A minibinder for a NusG-like protein from Nitrospirota

The starting design is a 66-residue minibinder that lays its first helix across the target, a NusG-like N-terminal domain-containing protein from Nitrospirota.

Target sequence: MIPGYQKQKKPIERDEQIQEQVIETSTDCRWYALQTQSRHEKQVRDRLLAVGIEPLLPLGKQRRQWSDRKVWTTLPLFSGYCFANFAMTSSLAVLKTPGVVRIVGTMRPEPIPAEEIAVLQQLSSVNPMMEPWDYFAEGAWVEVIRGPLIGVRGQFVRRTSHHGLVIRSSLLQRAALIHIGSDEVAPEQ

Starting design: QLLQLYKDLIMLKILLRQAQGYGSEEEKQFLRNEIRETRAEIRIRMREEGAEYRIDENGNLVRVQQ

In silico complex, binder last:
């Protein structure tokens, strides 16, 4: 909030409710998406809560094969992102929170619509089983370890609506759609 | 399921906003296409089941009014 804005009282023919509405909207909390450092989503959630900022971090369940056994793990459904409810007057405190890279937006922070937050809250309440493509962060380097494209390396871009992965390959110099299960790729070391 | 499609749409929109600052035109075009396909799938599913949310003329999720 710009202090001069609150002190600027133009002679308006309408009553003071306009000024109160402007003040309330300028201090209203809204939900934002925060880009976080890799694997810091849970710490960012906890740190935000510690400084009085309401976080939202939807988690999913994954059953992993570790050598000779299977274990359950929980991972962020939106890898590299955490959500938070705050007024823009608190934006600096958010950005100073260790692990926060930026507040998502094209030219300035852009709030998440309330209907979408309701979906995220529902996801958080059920902790759904993760889909195979939810395992990969955007931009992560991967290598195909199984199937006819074994050995192909590239960057994960996203999944398709048909349960495939899109990877950008330096060999092809373009994004290529590949139908790959999560067990057919691995993070490049 | 419809909740999973809504999750996918939210993630795609976030990724597109990030790509507008840092992504290639090919990546942005791919994301726009995936958003379009996801919205279409949601609309088909909603006609079959009746859903709590819909996509408006601006492409945003909105709560269905009674």
């Amino acid at each position: 909030m710009i202090p001069g804005y609150q002190k600027q009282k133009k002679p308006i023919e309408r009553d003071e409710q306009i000024q109160e509405q402007v003040i309330e909207t300028s201090t209203d909390c809204r939900w934002y998406a925060l880009q976080t450092q890799s694997r810091h989503e849970k710490q960012v959630r906890d740190r935000l809560l510690a400084v009085g900022i309401e976080p939202l971090l939807p988690l999913g369940k994954q059953r992993r094969q570790w050598s000779d056994r299977k274990v359950w793990t929980t991972l962020p459904l939106f890898s590299g992102y955490c959500f938070a409810n705050f007024a823009m007057t608190s934006s600096l405190a958010v950005l100073k929170t260790p692990g926060v890279v930026r507040i998502v937006g094209t030219m300035r922070p852009e709030p998440i619509p309330a209907e979408e937050i309701a979906v995220l809250q529902q996801l958080s309440s059920v902790n759904p089983m993760m889909e195979p493509w939810d395992y990969f962060a955007e931009g992560a380097w991967v290598e195909v370890i199984r199937g006819p494209l074994i050995g192909v390396r590239g960057q994960f871009v996203r999944r398709t609506s048909h349960h495939g992965l899109v990877i950008r390959s330096s060999l092809l110099q373009r994004a290529a759609l590949i139908h790959i299960g999560s067990d057919e790729v691995a993070p490049e070391q | 399921q419809l909740l999973q499609l809504y999750k996918d749409l939210i993630m795609l929109k976030i990724l597109l906003r990030q790509a507008q600052g840092y992504g290639s035109e090919e990546e942005k075009q791919f994301l726009r296409n995936e958003i379009r396909e996801t919205r279409a799938e949601i609309r088909i599913r909603m006609r079959e089941e009746g859903a709590e949310y819909r996509i408006d003329e601006n492409g945003n999720l909105v709560r269905v009014q009674q």

Along that helix, Leu3, Tyr6, Lys7, Ile10, Met11 and Ile14 cover a largely hydrophobic target surface that includes Phe78, Tyr81, Phe83, Val119 and Leu123. Binder Lys13 and Arg17 form salt bridges with target Glu116 and Glu110, respectively, and binder Gln18 hydrogen-bonds to target Gln35 and Tyr81. The binder's second helix and two strands add further contacts.

All structures and binding changes here are computational predictions, not experimental observations.

1. Versus the starting design, Met11→Thr is predicted to bind far worse. Methionine, midway along the first helix, rests against target Phe78 and Tyr81; with threonine, the binder cannot be placed reliably. A short, polar side chain probably covers these aromatic rings poorly. Met11 stays.

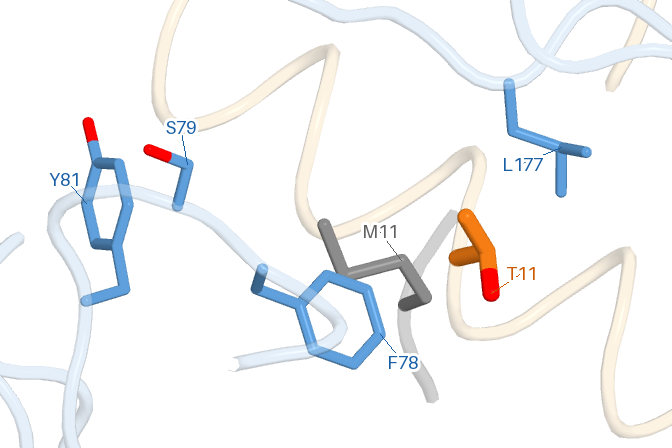
Met11→Thr near target Phe78, Ser79, Tyr81 and Leu177, with the old side chain gray, the new one orange and target residues blue. These views use one predicted model apiece and draw its polar contacts as dashes; only those that persist from model to model count as bonds in the text.

2. When Lys13→Arg is introduced into the starting design, predicted binding weakens. Lysine pairs with target Glu116, whereas the arginine design has no dependable modelled pose. Since both are positive, the broader guanidinium group may fit less well. Lys13 stays.

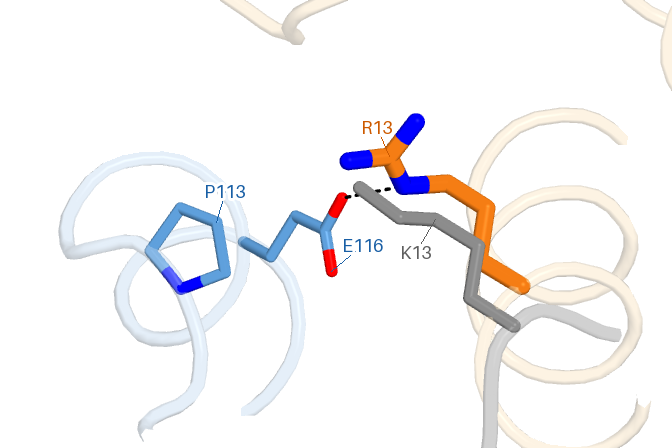
Lys13→Arg beside target Pro113 and Glu116.

3. An edit is made to the second helix: Glu34→Ala. The computed outcome is essentially no change in binding. A salt bridge to target Arg158 gives way to a glancing contact, suggesting that this ion pair adds little, as is common where water competes for the charges. The edit is not kept.

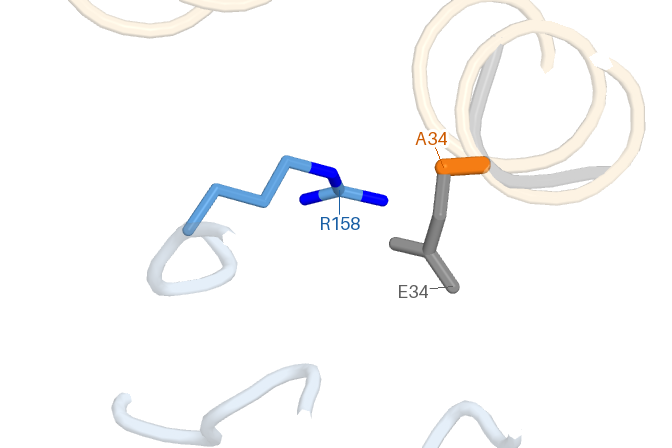
Glu34→Ala near target Arg158, with the old binder overlaid on the new pose.

4. Relative to the starting design, Tyr6→Arg improves predicted binding. Tyrosine, in the first helix, lies against target Val119. Arginine preserves that contact and adds a salt bridge to target Glu115, plausibly because it combines a hydrocarbon stem with a charged tip. The gain comes even though binder Tyr53 and Leu61 lose contact with target Val119 and Glu116, respectively. This becomes the best design so far.

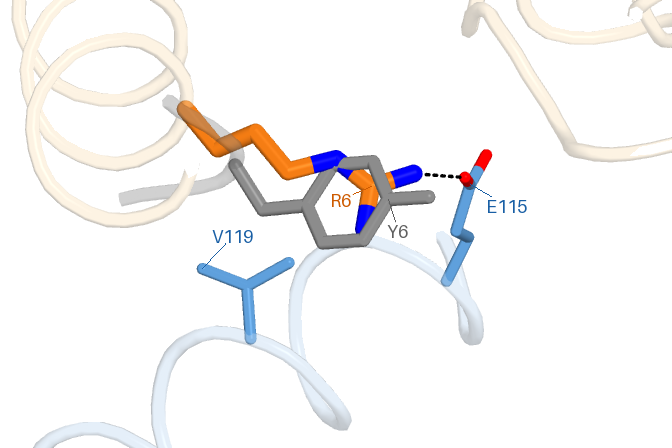
Tyr6→Arg with target Glu115 and Val119.

5. In the predictions, Ile14→Val appears to compromise binding severely. This first-helix isoleucine sits among target Ala33, Tyr81, Phe83 and Val104, and valine, one carbon smaller, no longer reaches Phe83. Binder Arg17 and Gln18 also leave target Val104, and binder Glu34 loses its salt bridge to target Arg158. An underfilled pocket is a likely cause. Ile14 stays.

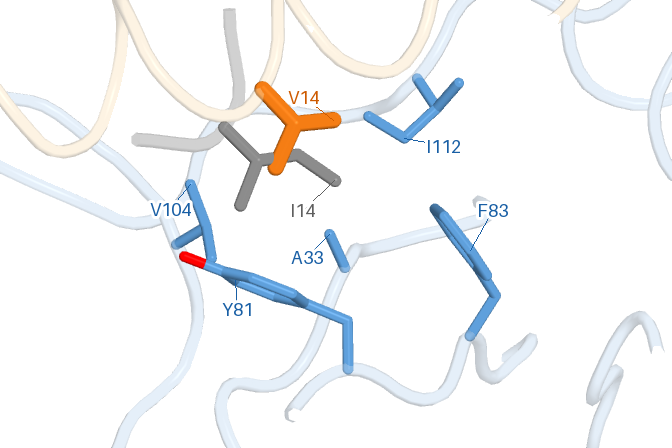
Ile14→Val among target Ala33, Tyr81, Phe83 and Val104.

6. Versus the best design so far, Asn60→Leu is expected to bind worse. Asparagine, on the second strand, leans on target Glu116, while leucine finds no lasting partner. A polar amide probably suits that acidic neighbor better, and a new contact between binder Phe30 and target His179 does not compensate. Asn60 stays.

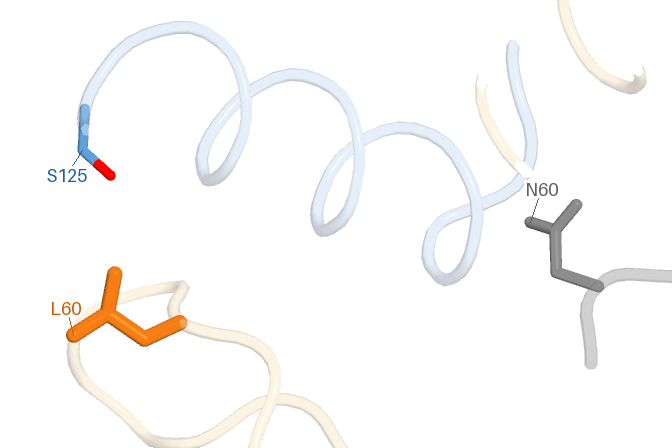
Asn60→Leu with target Ser125, the old binder overlaid on the new pose.

7. When Leu3→Met is introduced near the start of the first helix, modelled binding is greatly weakened. Both side chains meet target Gln122 and Leu123, so the local contacts do not explain the drop. Elsewhere, binder Lys7 and Leu12 lose target Leu77 and Arg158, respectively, and binder Phe30 trades target Val166 for His179, hinting that the binder shifts. Leu3 stays.

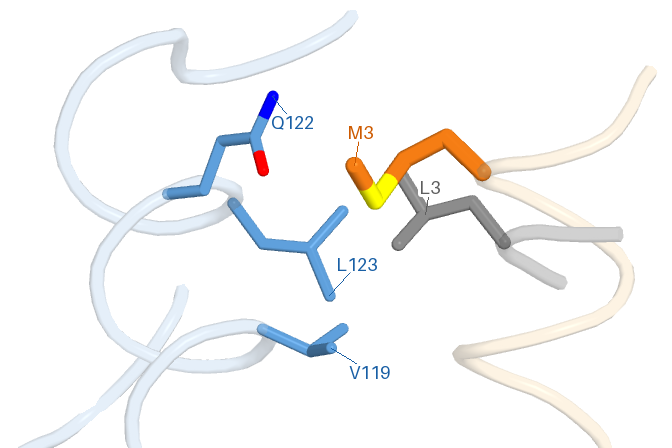
Leu3→Met beside target Val119, Gln122 and Leu123.

8. Another edit is made at that position: Leu3→Ile. The predicted outcome is a steep decline in binding. Isoleucine retains contact with target Leu123 but not Gln122. The two side chains are isomers, so shape seems to matter here beyond size or hydrophobicity. The edit is dropped.

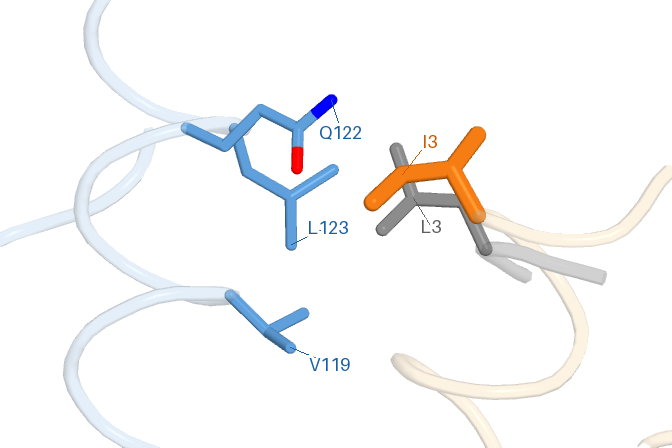
Leu3→Ile beside target Val119, Gln122 and Leu123.

9. Relative to the best design so far, Met11→Trp does essentially nothing to computed binding. Both residues contact target Phe78, Tyr81 and Glu138, although binder Ile14 now parts from target Val104. Taken with the threonine result, this suggests that the site needs a sizeable hydrophobic group but gains nothing from extra bulk. Met11 stays.

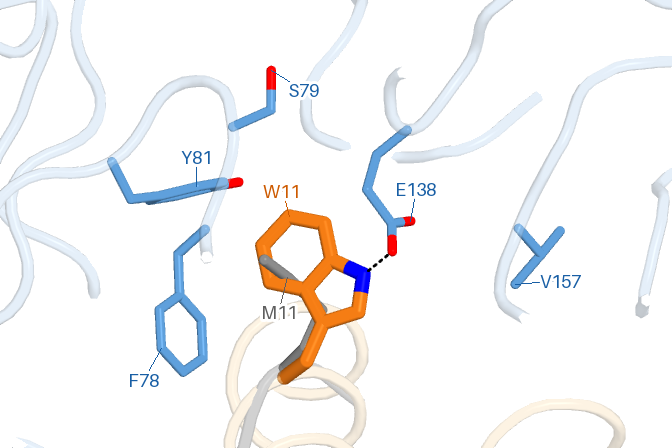
Met11→Trp near target Phe78, Tyr81 and Glu138.

10. As modelled, Gly21→Gln appears to boost binding. Glycine, late in the first helix, only grazes target Thr106; glutamine brushes Gly105, Thr106 and Met107. Meanwhile, binder Glu34 loses its salt bridge to target Arg158. Such light contacts hardly explain the gain, and replacing flexible glycine may also steady the helix. Gln21 is carried forward with Arg6.

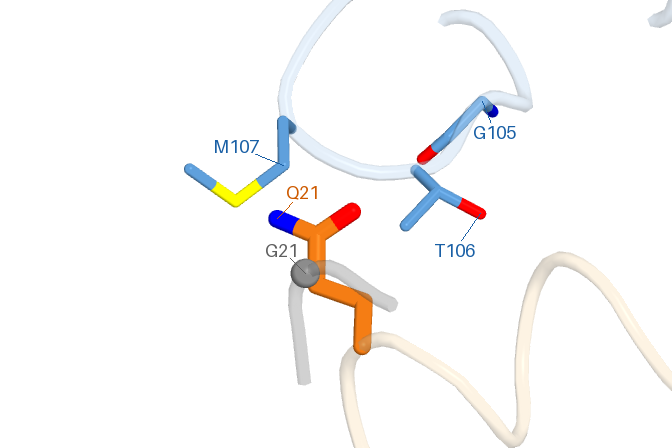
Gly21→Gln alongside target Gly105, Thr106 and Met107.

11. Versus the best design so far, Glu26→Pro is predicted to bind about equally well. Neither residue holds a steady target contact, and proline may be tolerated because it comes early in the second helix. Elsewhere, binder Phe30 meets target Thr160, while binder Asp56 approaches the likewise negative target Glu115. The edit is not kept.

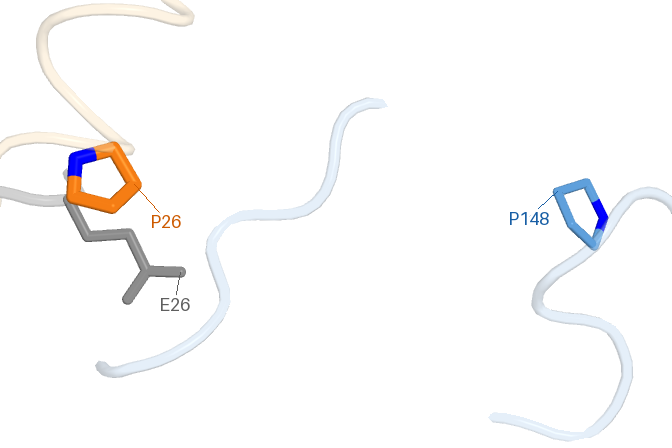
Glu26→Pro with target Pro148.

12. When Leu3→Phe is introduced, predicted binding falls sharply. Leucine fits against target Gln122 and Leu123, but the phenylalanine design yields no trustworthy pose from which to read contacts. Together with methionine and isoleucine, it points to a preference for leucine's particular shape. Leu3 stays.

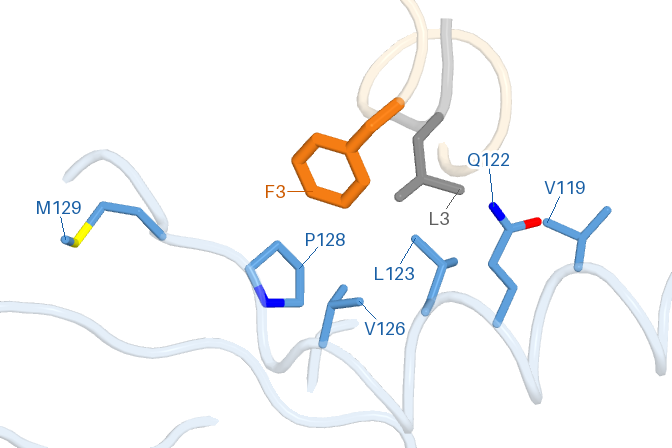
Leu3→Phe near target Gln122, Leu123, Val126 and Pro128.

13. An edit is made to the first helix: Ile14→Thr. The computed outcome is a large decline in binding. Isoleucine nestles against target Tyr81, Phe83 and Val104, whereas threonine leaves the binder's placement uncertain. It presumably falls short as valine does, and also brings a hydroxyl into hydrophobic surroundings. The edit is dropped.

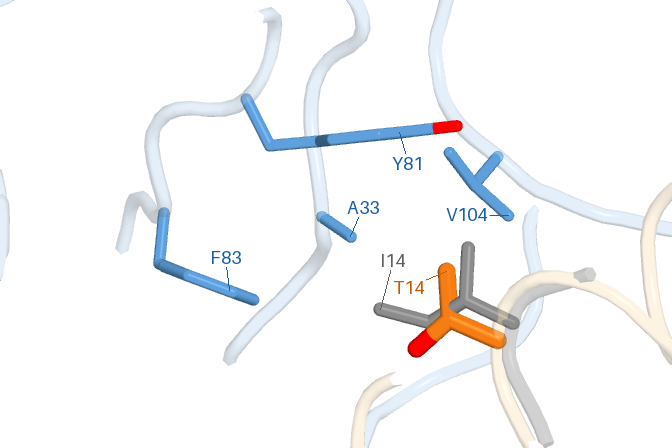
Ile14→Thr among target Ala33, Tyr81, Phe83 and Val104.

14. Relative to the best design so far, Gln4→Met improves expected binding. Glutamine, early in the first helix, merely skims target Arg159. Methionine settles against target Pro128, whose nonpolar ring probably suits a flexible hydrophobic partner. The gain comes although binder Gln20 loses its packing against target Thr106 and binder Asp56 nears the like charge of target Glu115. Met4 is carried forward.

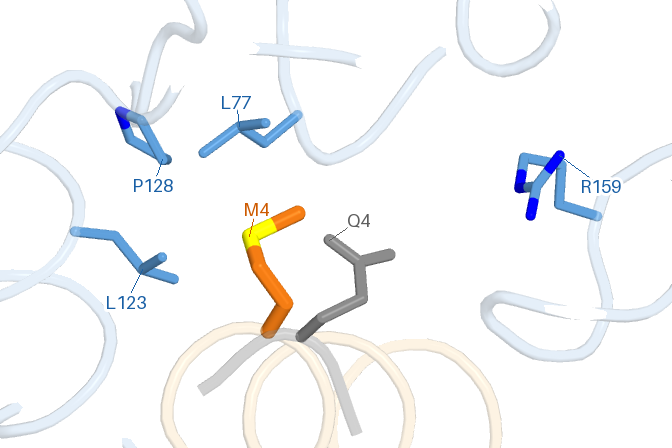
Gln4→Met with target Leu77, Leu123, Pro128 and Arg159.

15. Tried again with Met4 and Gln21 present, Ile14→Val appears to compromise predicted binding. Valine again keeps target Ala33, Tyr81 and Val104 but misses Phe83. This time binder Arg17 gains hydrogen bonds to the backbone of target Glu110 and Pro111, which may be why the decline is less severe. Ile14 stays.

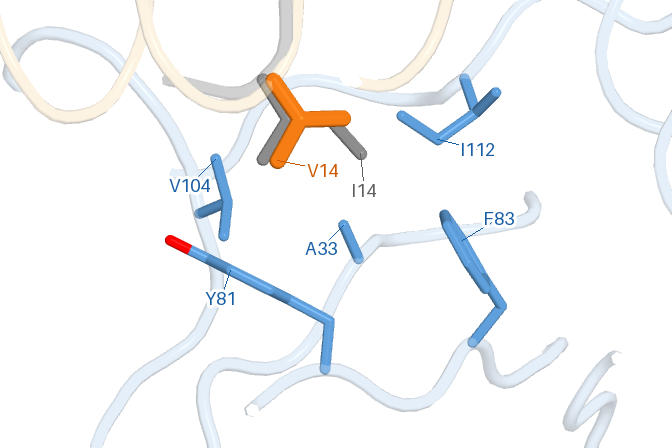
Ile14→Val among target Ala33, Tyr81, Phe83, Val104 and Ile112.

The best overall is design 14, which combines Gln4→Met, Tyr6→Arg and Gly21→Gln and is predicted to bind far better than the start.

Final design: QLLMLRKDLIMLKILLRQAQQYGSEEEKQFLRNEIRETRAEIRIRMREEGAEYRIDENGNLVRVQQ

Its interface is modelled with confidence. Here binder Gln21 lies against target Met107 and hydrogen-bonds to its backbone. Binder Arg6 still touches target Val119, but its salt bridge to Glu115 is absent, so that explanation for its benefit remains tentative.

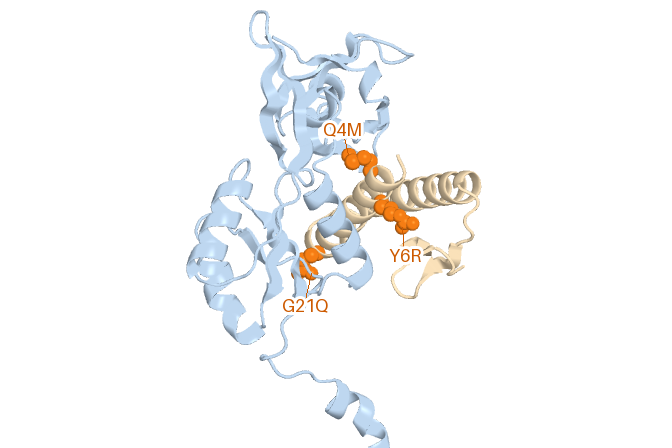
The whole final complex, with the target pale blue, the binder pale orange and side chains that differ from the start as orange spheres.

For this target, the predictions favor a helix with a closely fitted hydrophobic face: leucine at binder position 3, isoleucine at 14 to reach target Phe83, and a large nonpolar residue such as methionine or tryptophan at 11. Binder Lys7, Ile10, Arg17 and Gln18 also line the interface, though no edit tests them. Around that core, the predictions favor methionine at 4, arginine at 6 and lysine at 13 near the target's acidic Glu115 and Glu116, and the polar amides glutamine at 21 and asparagine at 60. Binder positions 26 and 34 tolerate the edits tried. What the predictions advise against is shortening the side chain at 11 or 14, putting leucine at 60, and assuming that a conservative swap at 3 or 13 is harmless.